# Mutations at an antibody Fv interface with a Sigma-70-like protein

The target is a Sigma-70-like protein from Dinghuibacter.

Target sequence (residues cited without a prefix): MKERNTHLLDVADVPEDTLISLMKAGETKAYRYFFWEYADYVNTLAHSLLSNPEDAQVVMQQIMRDVWTKRKTSWLKAPLKPFLYREVYRQCQPFLEGKRRASLLGRLFRP

Starting Fv (heavy chain H:, light chain L:, each numbered sequentially): VH: QVQLLESGGKLVKPGGSLRLSCAASGFTFSDDQMIWIRQAPGKGLEWISYIYYDGDVAIYADSLMGRFTISRDNAKNSLYLQMNSLRTEDTAVYYCARGEVFEVSLFFLEIAFDHWGQGTLVTVSS VL: DIVMTQSPLSLPVTPGEPASISCRSSQSRPPGFGLPDVEWYLQKPGQSPQLLIYLVSNRYSGVPDRFSGSGSGTDFTLKISRVEAEDAGVYYCMQDLILSITFGGGTKVEIK

Computed backbone of the complex, before any changes:
């Protein structure tokens, strides 16, 4: 049977499961779409937690890199916005813990 | 070094079938997308089919009307093209090529076909 | 389906002179993932095609800087600033849209 040469990628409303499947398969155009659609959402969430735009960008960049590098695993899951929210929260924790430790150490230093 | 070697091209009669192979070496075959392209004598390049790394998803040029099937065996580092109901217009040199992923800029990925085999000639004639 | 129209069909060039090859896509607007994904390939006589340019303007590793690509929308151009004898062959543009790959008809560059 002839396979269809078209998926829903030529339309504005790409189903999330289709987008995830194409990224898992290695389709770089699906990854570009994902970045286009979700990078600002992720960055905004990280910025709301960290209040430092440089740290927020580090978290966003790491999550976007993880989406590609972990594409062949079961890590990336629909629905995408709740998944990304949880990942932002998880990956922000080291920055918050590091800032608390650095602040504590500064208070302990006395001449 | 990356190497791709097509084989199986020969003379076949119209209506016949033929299976082409592409043997890959020098890279991690299971990580890359693969493509078949053909070139009729004295003509330009024509895309035939594209297969994703896991072999479960394949895309075909509409002009083939379901007569060709692309497949891969990642354990054997091999790509295949099964051609059925052959016609004289299918006479061509058939190339395989690999799709490597390039990072053009941060988070901007692109696939391009950076290595091609030498081609194998299929002749469809009475 | 997308048609990629190349011009000229044949381009005789004196060594050391510039060359320009045009490629026009019939797609009036890109499908839903945005950017035009145009590549350029060179097929030298008796050889397999080789990648020159990917994503409109990026030179593949080892490609001399006399080759440059540009374009947007439906119009794309490959330029060779100073043609050398080894540049002879047939140049193909290609558009890689999701689920569709289309080559141009080719431009034969001949060294006079």

All structures and binding outcomes described here come from computation, not measurement.

## Step 1: H:Tyr53 to Arg and L:Asp37 to Asn

Mutating H:Tyr53 to Arg and L:Asp37 to Asn is predicted to be deleterious. In the starting design, H:Tyr53 in CDR-H2 hydrogen-bonds to the Lys24 backbone and lies against Lys24, Ala25 and Lys72, while L:Asp37 in CDR-L1 forms salt bridges with Lys29 and Arg32. The variant cannot be placed reliably, but its added positive charge probably suits this basic surface poorly. The starting design remains the template.

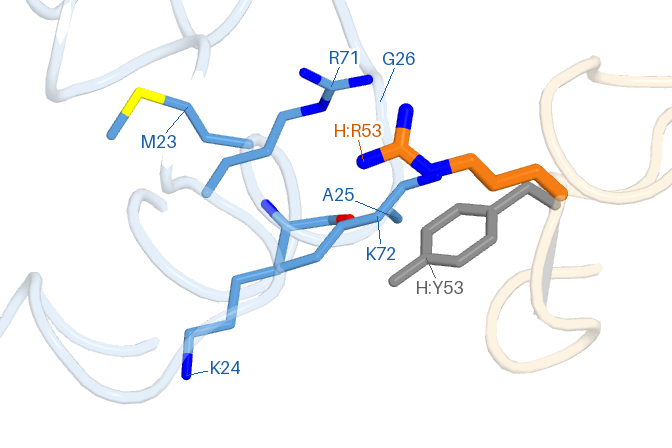
H:Tyr53 to Arg overlaid on the earlier pose, with the old side chain gray, the new one orange and target residues, including Lys24, Arg71 and Lys72, blue. These views use one predicted model apiece and draw its polar contacts as dashes; only those that persist from model to model count as bonds in the text.

## Step 2: H:Glu110 to Thr

With H:Glu110 changed to Thr in CDR-H3, predicted affinity is much higher. A salt bridge with Arg32 becomes a hydrogen bond to the same residue. That exchange alone does not explain the gain, although a short, neutral side chain may cost less to desolvate and hold still. This variant becomes the template.

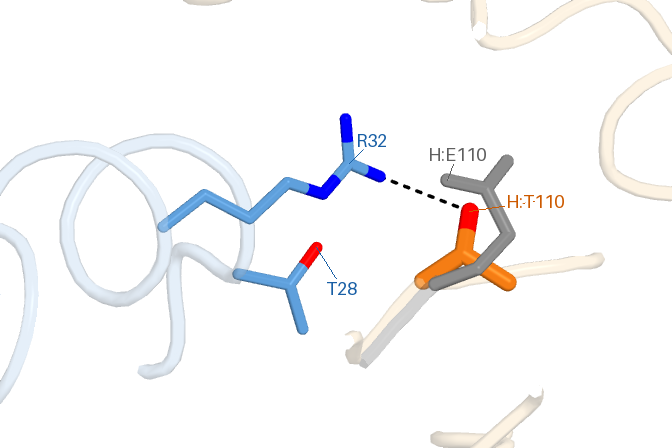
H:Glu110 to Thr, with Thr28 and Arg32.

## Step 3: L:Asp37 to Pro

Changing L:Asp37 to Pro is predicted to diminish binding sharply. The salt bridges with Lys29 and Arg32 give way to a glancing contact with Arg32, and H:Thr110 loses its hydrogen bond. The carboxylate likely both balances these basic residues and positions Arg32 for the heavy chain.

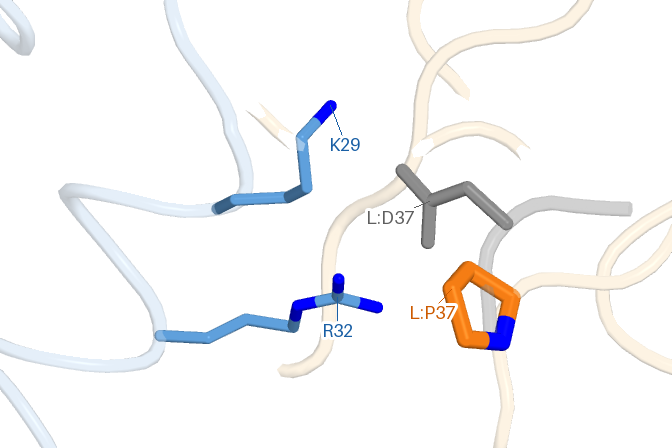
L:Asp37 to Pro, with Lys29 and Arg32.

## Step 4: H:Val101 to Ile and H:Leu109 to Phe

Together, the CDR-H3 mutations H:Val101 to Ile and H:Leu109 to Phe are predicted to be beneficial. Both positions still contact Thr28 and Trp68, and H:Phe109 retains a backbone hydrogen bond to Arg32. H:Tyr53 gains hydrogen bonds to Arg71 and the Gly26 backbone, while H:Phe107 and H:Phe109 leave Tyr31 and H:Ile111 loosens from Thr28. Larger hydrophobic groups may fill the space beside Trp68 better, though their separate contributions are unknown. Both enter the template.

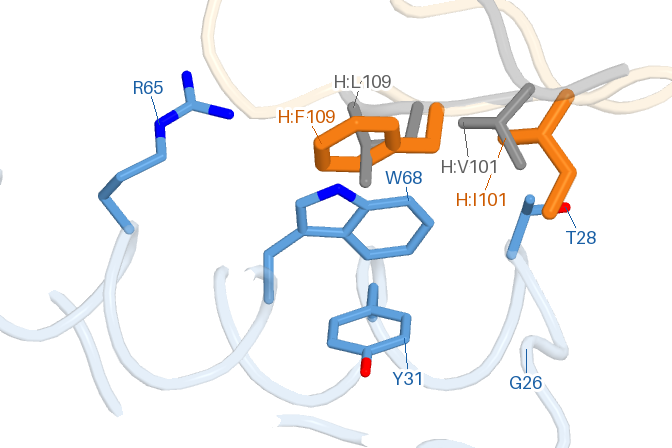
H:Val101 to Ile and H:Leu109 to Phe, with Thr28, Tyr31 and Trp68.

## Step 5: L:Leu99 to Ile

Predicted affinity is lower when L:Leu99 in CDR-L3 is mutated to Ile. Leucine only grazes Asn5, Thr6 and Leu8, whereas isoleucine settles against Thr6. These contacts do not account for the loss, and the template keeps leucine.

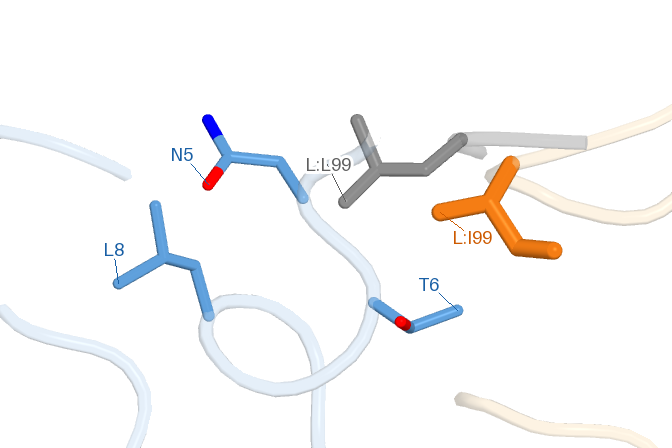
L:Leu99 to Ile, with Asn5, Thr6 and Leu8.

## Step 6: H:Tyr52 to Glu

The CDR-H2 mutation H:Tyr52 to Glu is predicted to be strongly deleterious. Tyrosine rests on Ala25 and Glu27 and hydrogen-bonds to Glu27. Glutamate keeps the Ala25 contact but pairs with Arg71 and Lys72 in a different binding pose. The new salt bridges apparently cannot make up for the ring and its hydroxyl, and repulsion from Glu27 may encourage the rearrangement.

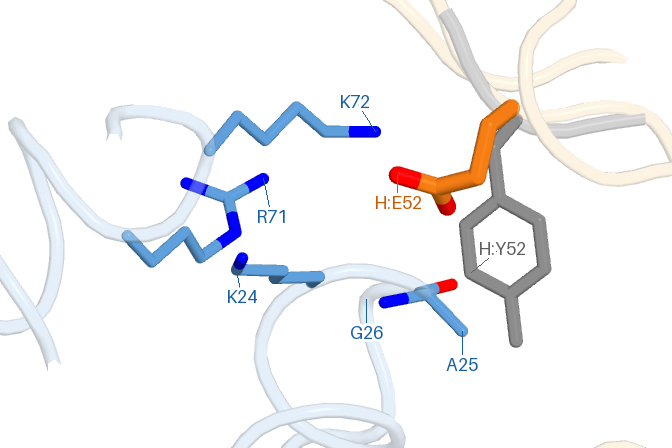
H:Tyr52 to Glu, with the old binder overlaid on the new pose near Ala25, Arg71 and Lys72.

## Step 7: H:Ile101 to Pro and L:Phe33 to Leu

Combining H:Ile101 to Pro with L:Phe33 to Leu in CDR-L1 is predicted to diminish binding. H:Pro101 keeps Trp68 but loses Thr28, and L:Leu33 keeps Tyr33 while trading Leu9 for Trp36. The H:Tyr53 bonds to Gly26 and Arg71 disappear, as does the contact of L:Pro30 with Asp10. Proline may cover less surface or distort CDR-H3, but this step does not separate the mutations.

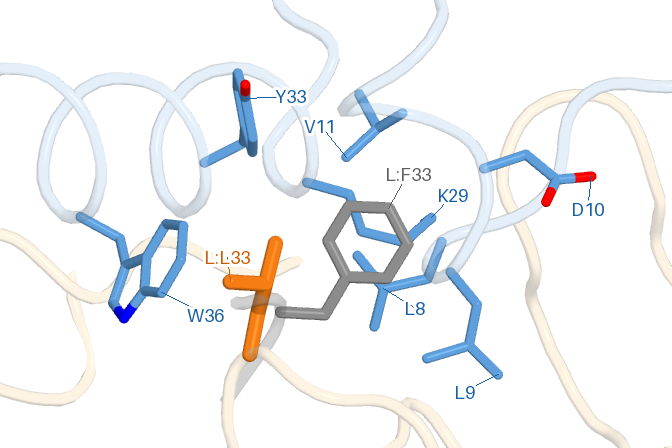
L:Phe33 to Leu, with target residues Leu9, Tyr33 and Trp36.

## Step 8: L:Phe33 to Glu

Mutating L:Phe33 to Glu is predicted to be neutral. Packing against Leu9 and Tyr33 is replaced by a faint contact with Arg4; elsewhere, H:Ile111 regains Thr28 and L:Pro30 leaves Asp10. The ring therefore seems dispensable, which points tentatively to proline as the liability in step 7. The template is unchanged.

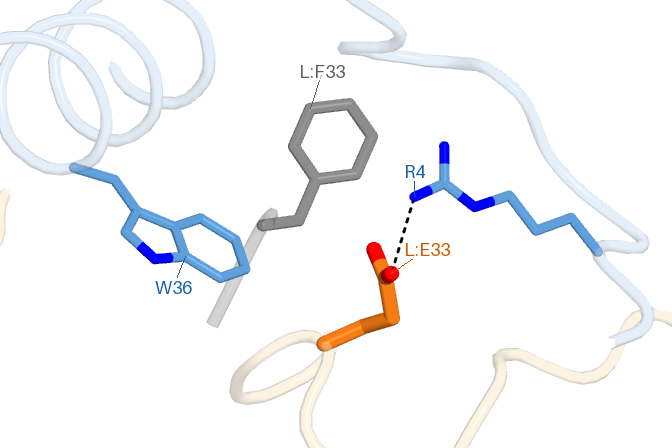
L:Phe33 to Glu, with the old binder overlaid on the new pose near Arg4 and Trp36.

## Step 9: L:Ile98 to Leu

Changing L:Ile98 to Leu in CDR-L3 gives a much lower predicted affinity. Isoleucine contacts Leu9, Glu27 and Lys29 and makes a backbone hydrogen bond to His7; leucine retains only Leu9 and Glu27. Although the heavy chain gains some packing, H:Tyr53 loses its bonds to Gly26 and Arg71, and H:Ile101 loses Thr28. Since the side chains are isomers, the site appears sensitive to branching.

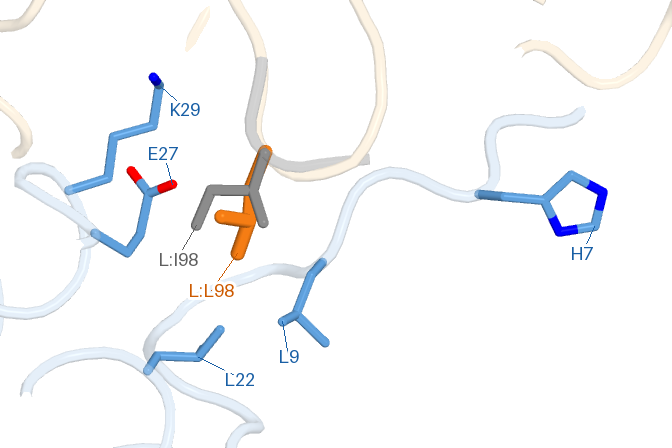
L:Ile98 to Leu, with His7, Leu9, Glu27 and Lys29.

## Step 10: L:Leu99 to Arg and L:Ser100 to Tyr

The CDR-L3 pair L:Leu99 to Arg and L:Ser100 to Tyr leaves predicted affinity about the same. Leucine's marginal contacts vanish, and neither new residue engages the target consistently, nor does the original serine. H:Phe107 regains Tyr31 and H:Ile111 regains Thr28. The mutated positions probably lie at the rim, with room for large side chains. Neither mutation is kept.

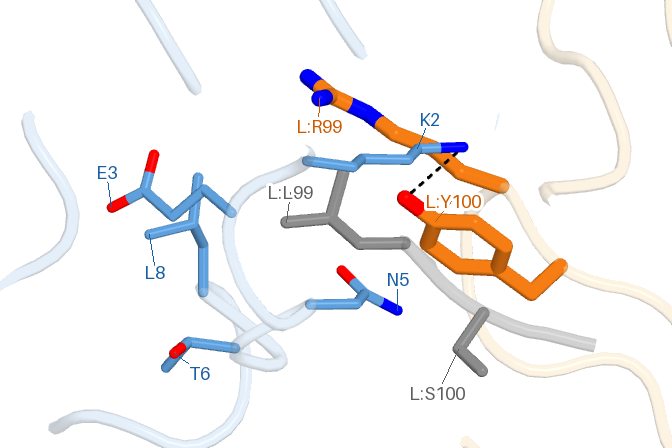
L:Leu99 to Arg and L:Ser100 to Tyr, with Asn5, Thr6 and Leu8.

## Step 11: L:Ile98 to Arg

The mutation L:Ile98 to Arg is predicted to be deleterious. Arginine abandons His7, Leu9, Glu27 and Lys29 for a salt bridge with Asp10. The pose shifts and, despite new packing elsewhere, H:Gln33 and H:Tyr53 lose hydrogen bonds to the backbone of the Ala25–Gly26 segment. As in step 9, isoleucine's compact shape seems to help seat both chains.

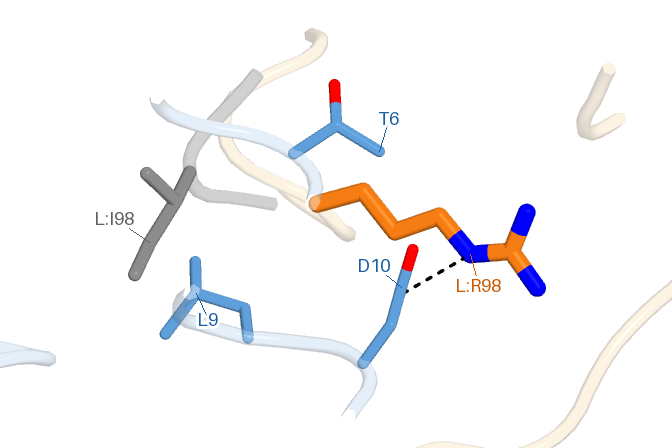
L:Ile98 to Arg, with the old binder overlaid on the new pose near Leu9 and Asp10.

## Step 12: H:Tyr53 to Trp and L:Arg29 to Pro

Introducing H:Tyr53 to Trp with L:Arg29 to Pro is predicted to be neutral. Tryptophan preserves the Lys24 backbone bond and the packing against Ala25 and Lys72, but gives up Gly26 and Arg71. Proline in CDR-L1 removes a positive charge near Arg32 and makes no lasting contact. Another aromatic residue seems acceptable in place of H:Tyr53, although opposing effects could be cancelling. The template stands.

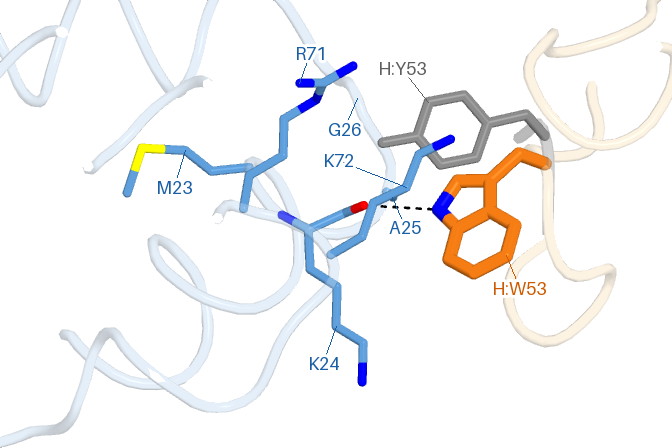
H:Tyr53 to Trp, with Lys24, Ala25 and Lys72.

## Step 13: H:Tyr53 to Met

Predicted affinity is far lower with H:Tyr53 changed to Met. Of tyrosine's contacts, only packing against Gly26 survives. In the shifted pose, H:Asp54 replaces H:Asp31 as the partner of Lys72, and H:Gln33 loses its bonds to Ala25 and Gly26. Comparison with tryptophan suggests that this site favors a ring bearing a hydrogen-bond donor.

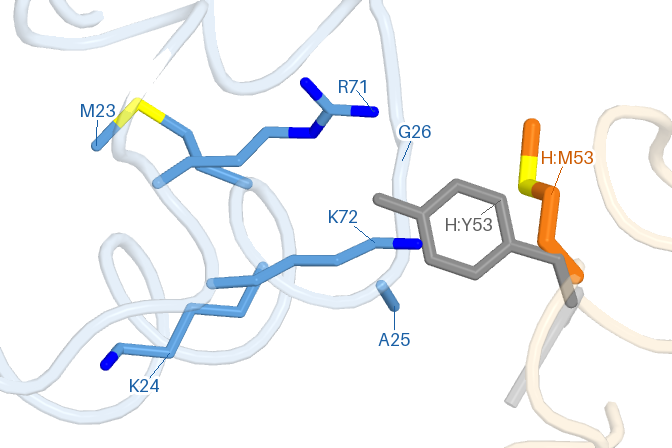
H:Tyr53 to Met, with Lys24, Gly26, Arg71 and Lys72.

## Step 14: L:Leu55 to Met

In CDR-L2, L:Leu55 to Met is predicted to diminish binding. Either residue merely brushes Arg32, so local contacts offer no explanation. The pose shifts, however, and H:Tyr53 separates from Gly26 and Arg71, suggesting an indirect effect.

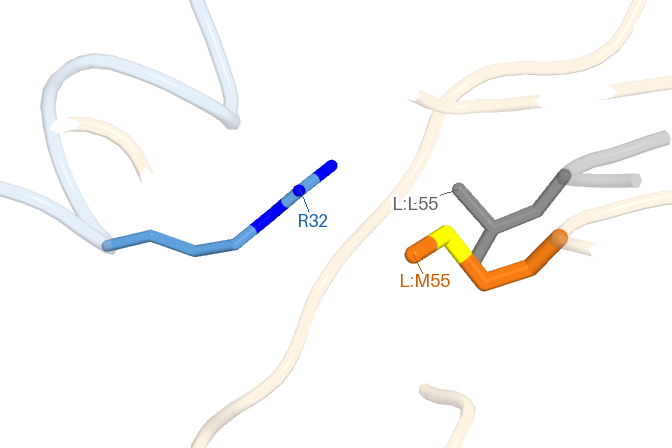
L:Leu55 to Met, with Arg32.

## Step 15: H:Asp31 to Leu

Mutating H:Asp31 to Leu in CDR-H1 is predicted to be highly deleterious. The salt bridge with Lys72 is lost, and leucine finds no stable partner. The pose shifts, adding some packing but breaking the bonds of H:Gln33 and H:Tyr53 to the Ala25–Gly26 backbone. The charge pair likely anchors this edge of the interface.

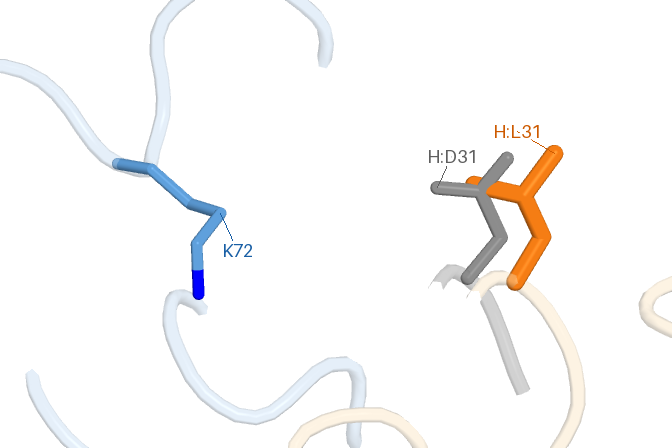
H:Asp31 to Leu, with Lys72.

## Step 16: H:Ile111 to Thr

In CDR-H3, H:Ile111 to Thr is predicted to boost binding. Isoleucine skims Thr28, and threonine lies just as lightly against Gly26 and Thr28. The pose shifts and L:Pro30 leaves Asp10. The contacts give no clear cause, though a smaller polar residue may suit a loosely packed position. The mutation joins the template.

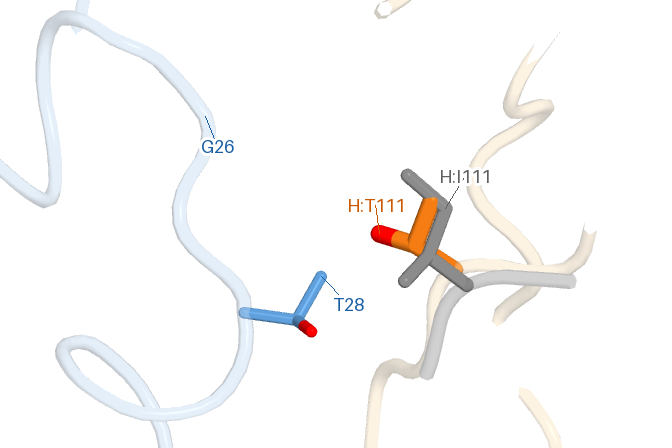
H:Ile111 to Thr, with Gly26 and Thr28.

## Step 17: H:Ile101 to Asn and H:Phe107 to Tyr

The CDR-H3 combination of H:Ile101 to Asn and H:Phe107 to Tyr is predicted to diminish binding greatly. H:Asn101 keeps Trp68 but loses Gly26 and Thr28, while H:Tyr107 keeps Phe35 and Gln61 but loses Met64 and Arg65. The shifted pose gains contacts with Arg4 and loses hydrogen bonds from H:Tyr53 and H:Thr110. Added polarity probably fits this largely hydrophobic patch poorly, though either mutation could be responsible.

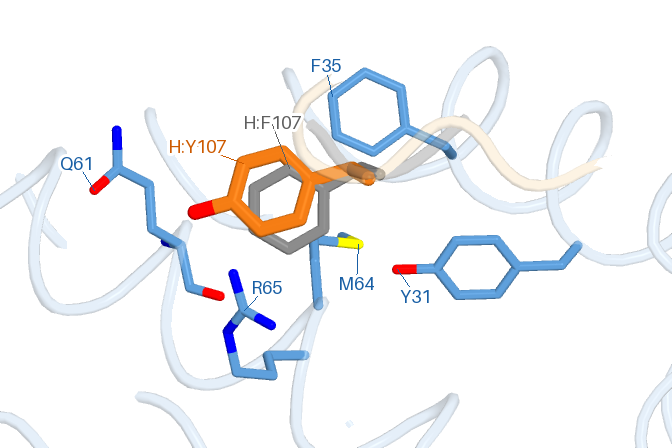
H:Phe107 to Tyr, with Phe35, Gln61, Met64 and Arg65.

## The final design and what the target favors

The best design is the template from step 16, with a much higher predicted affinity than the start. It carries H:Val101 to Ile, H:Leu109 to Phe, H:Glu110 to Thr and H:Ile111 to Thr.

Final sequence: VH: QVQLLESGGKLVKPGGSLRLSCAASGFTFSDDQMIWIRQAPGKGLEWISYIYYDGDVAIYADSLMGRFTISRDNAKNSLYLQMNSLRTEDTAVYYCARGEIFEVSLFFFTTAFDHWGQGTLVTVSS VL: DIVMTQSPLSLPVTPGEPASISCRSSQSRPPGFGLPDVEWYLQKPGQSPQLLIYLVSNRYSGVPDRFSGSGSGTDFTLKISRVEAEDAGVYYCMQDLILSITFGGGTKVEIK

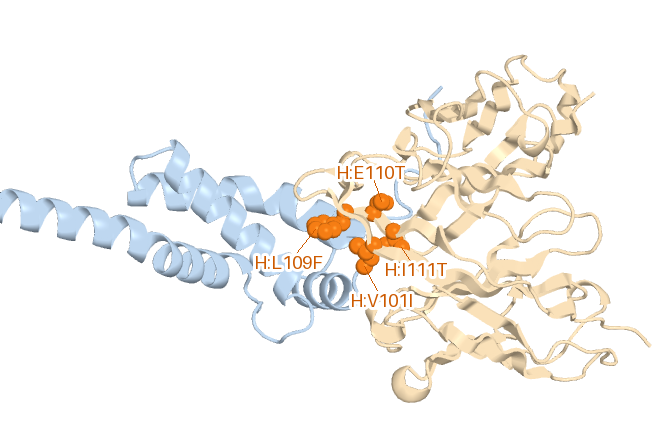
The final complex, with the target pale blue, the binder pale orange and the side chains that differ from the start as orange spheres.

The predictions favor hydrophobic CDR-H3 residues, H:Ile101, H:Phe107 and H:Phe109, over the surface formed by Thr28, Tyr31, Phe35, Met64 and Trp68, followed by the small polar H:Thr110 and H:Thr111. Around Lys24 to Glu27, they favor aromatic hydrogen-bond donors, H:Tyr52 and H:Tyr53, supported by H:Gln33. Aspartates meet the basic residues: H:Asp31 at Lys72, L:Asp37 at Lys29 and Arg32, and the untested L:Asp96 at Lys29. Beside Leu9, L:Ile98 is preferred to leucine or arginine, whereas L:Phe33, L:Leu99 and L:Ser100 tolerate some changes.

The predictions disfavor removing H:Asp31 or L:Asp37, replacing the CDR-H2 rings with flexible side chains, and adding polarity to the hydrophobic CDR-H3 contacts. New salt bridges that come with a displaced pose do not compensate for the packing and hydrogen bonds lost.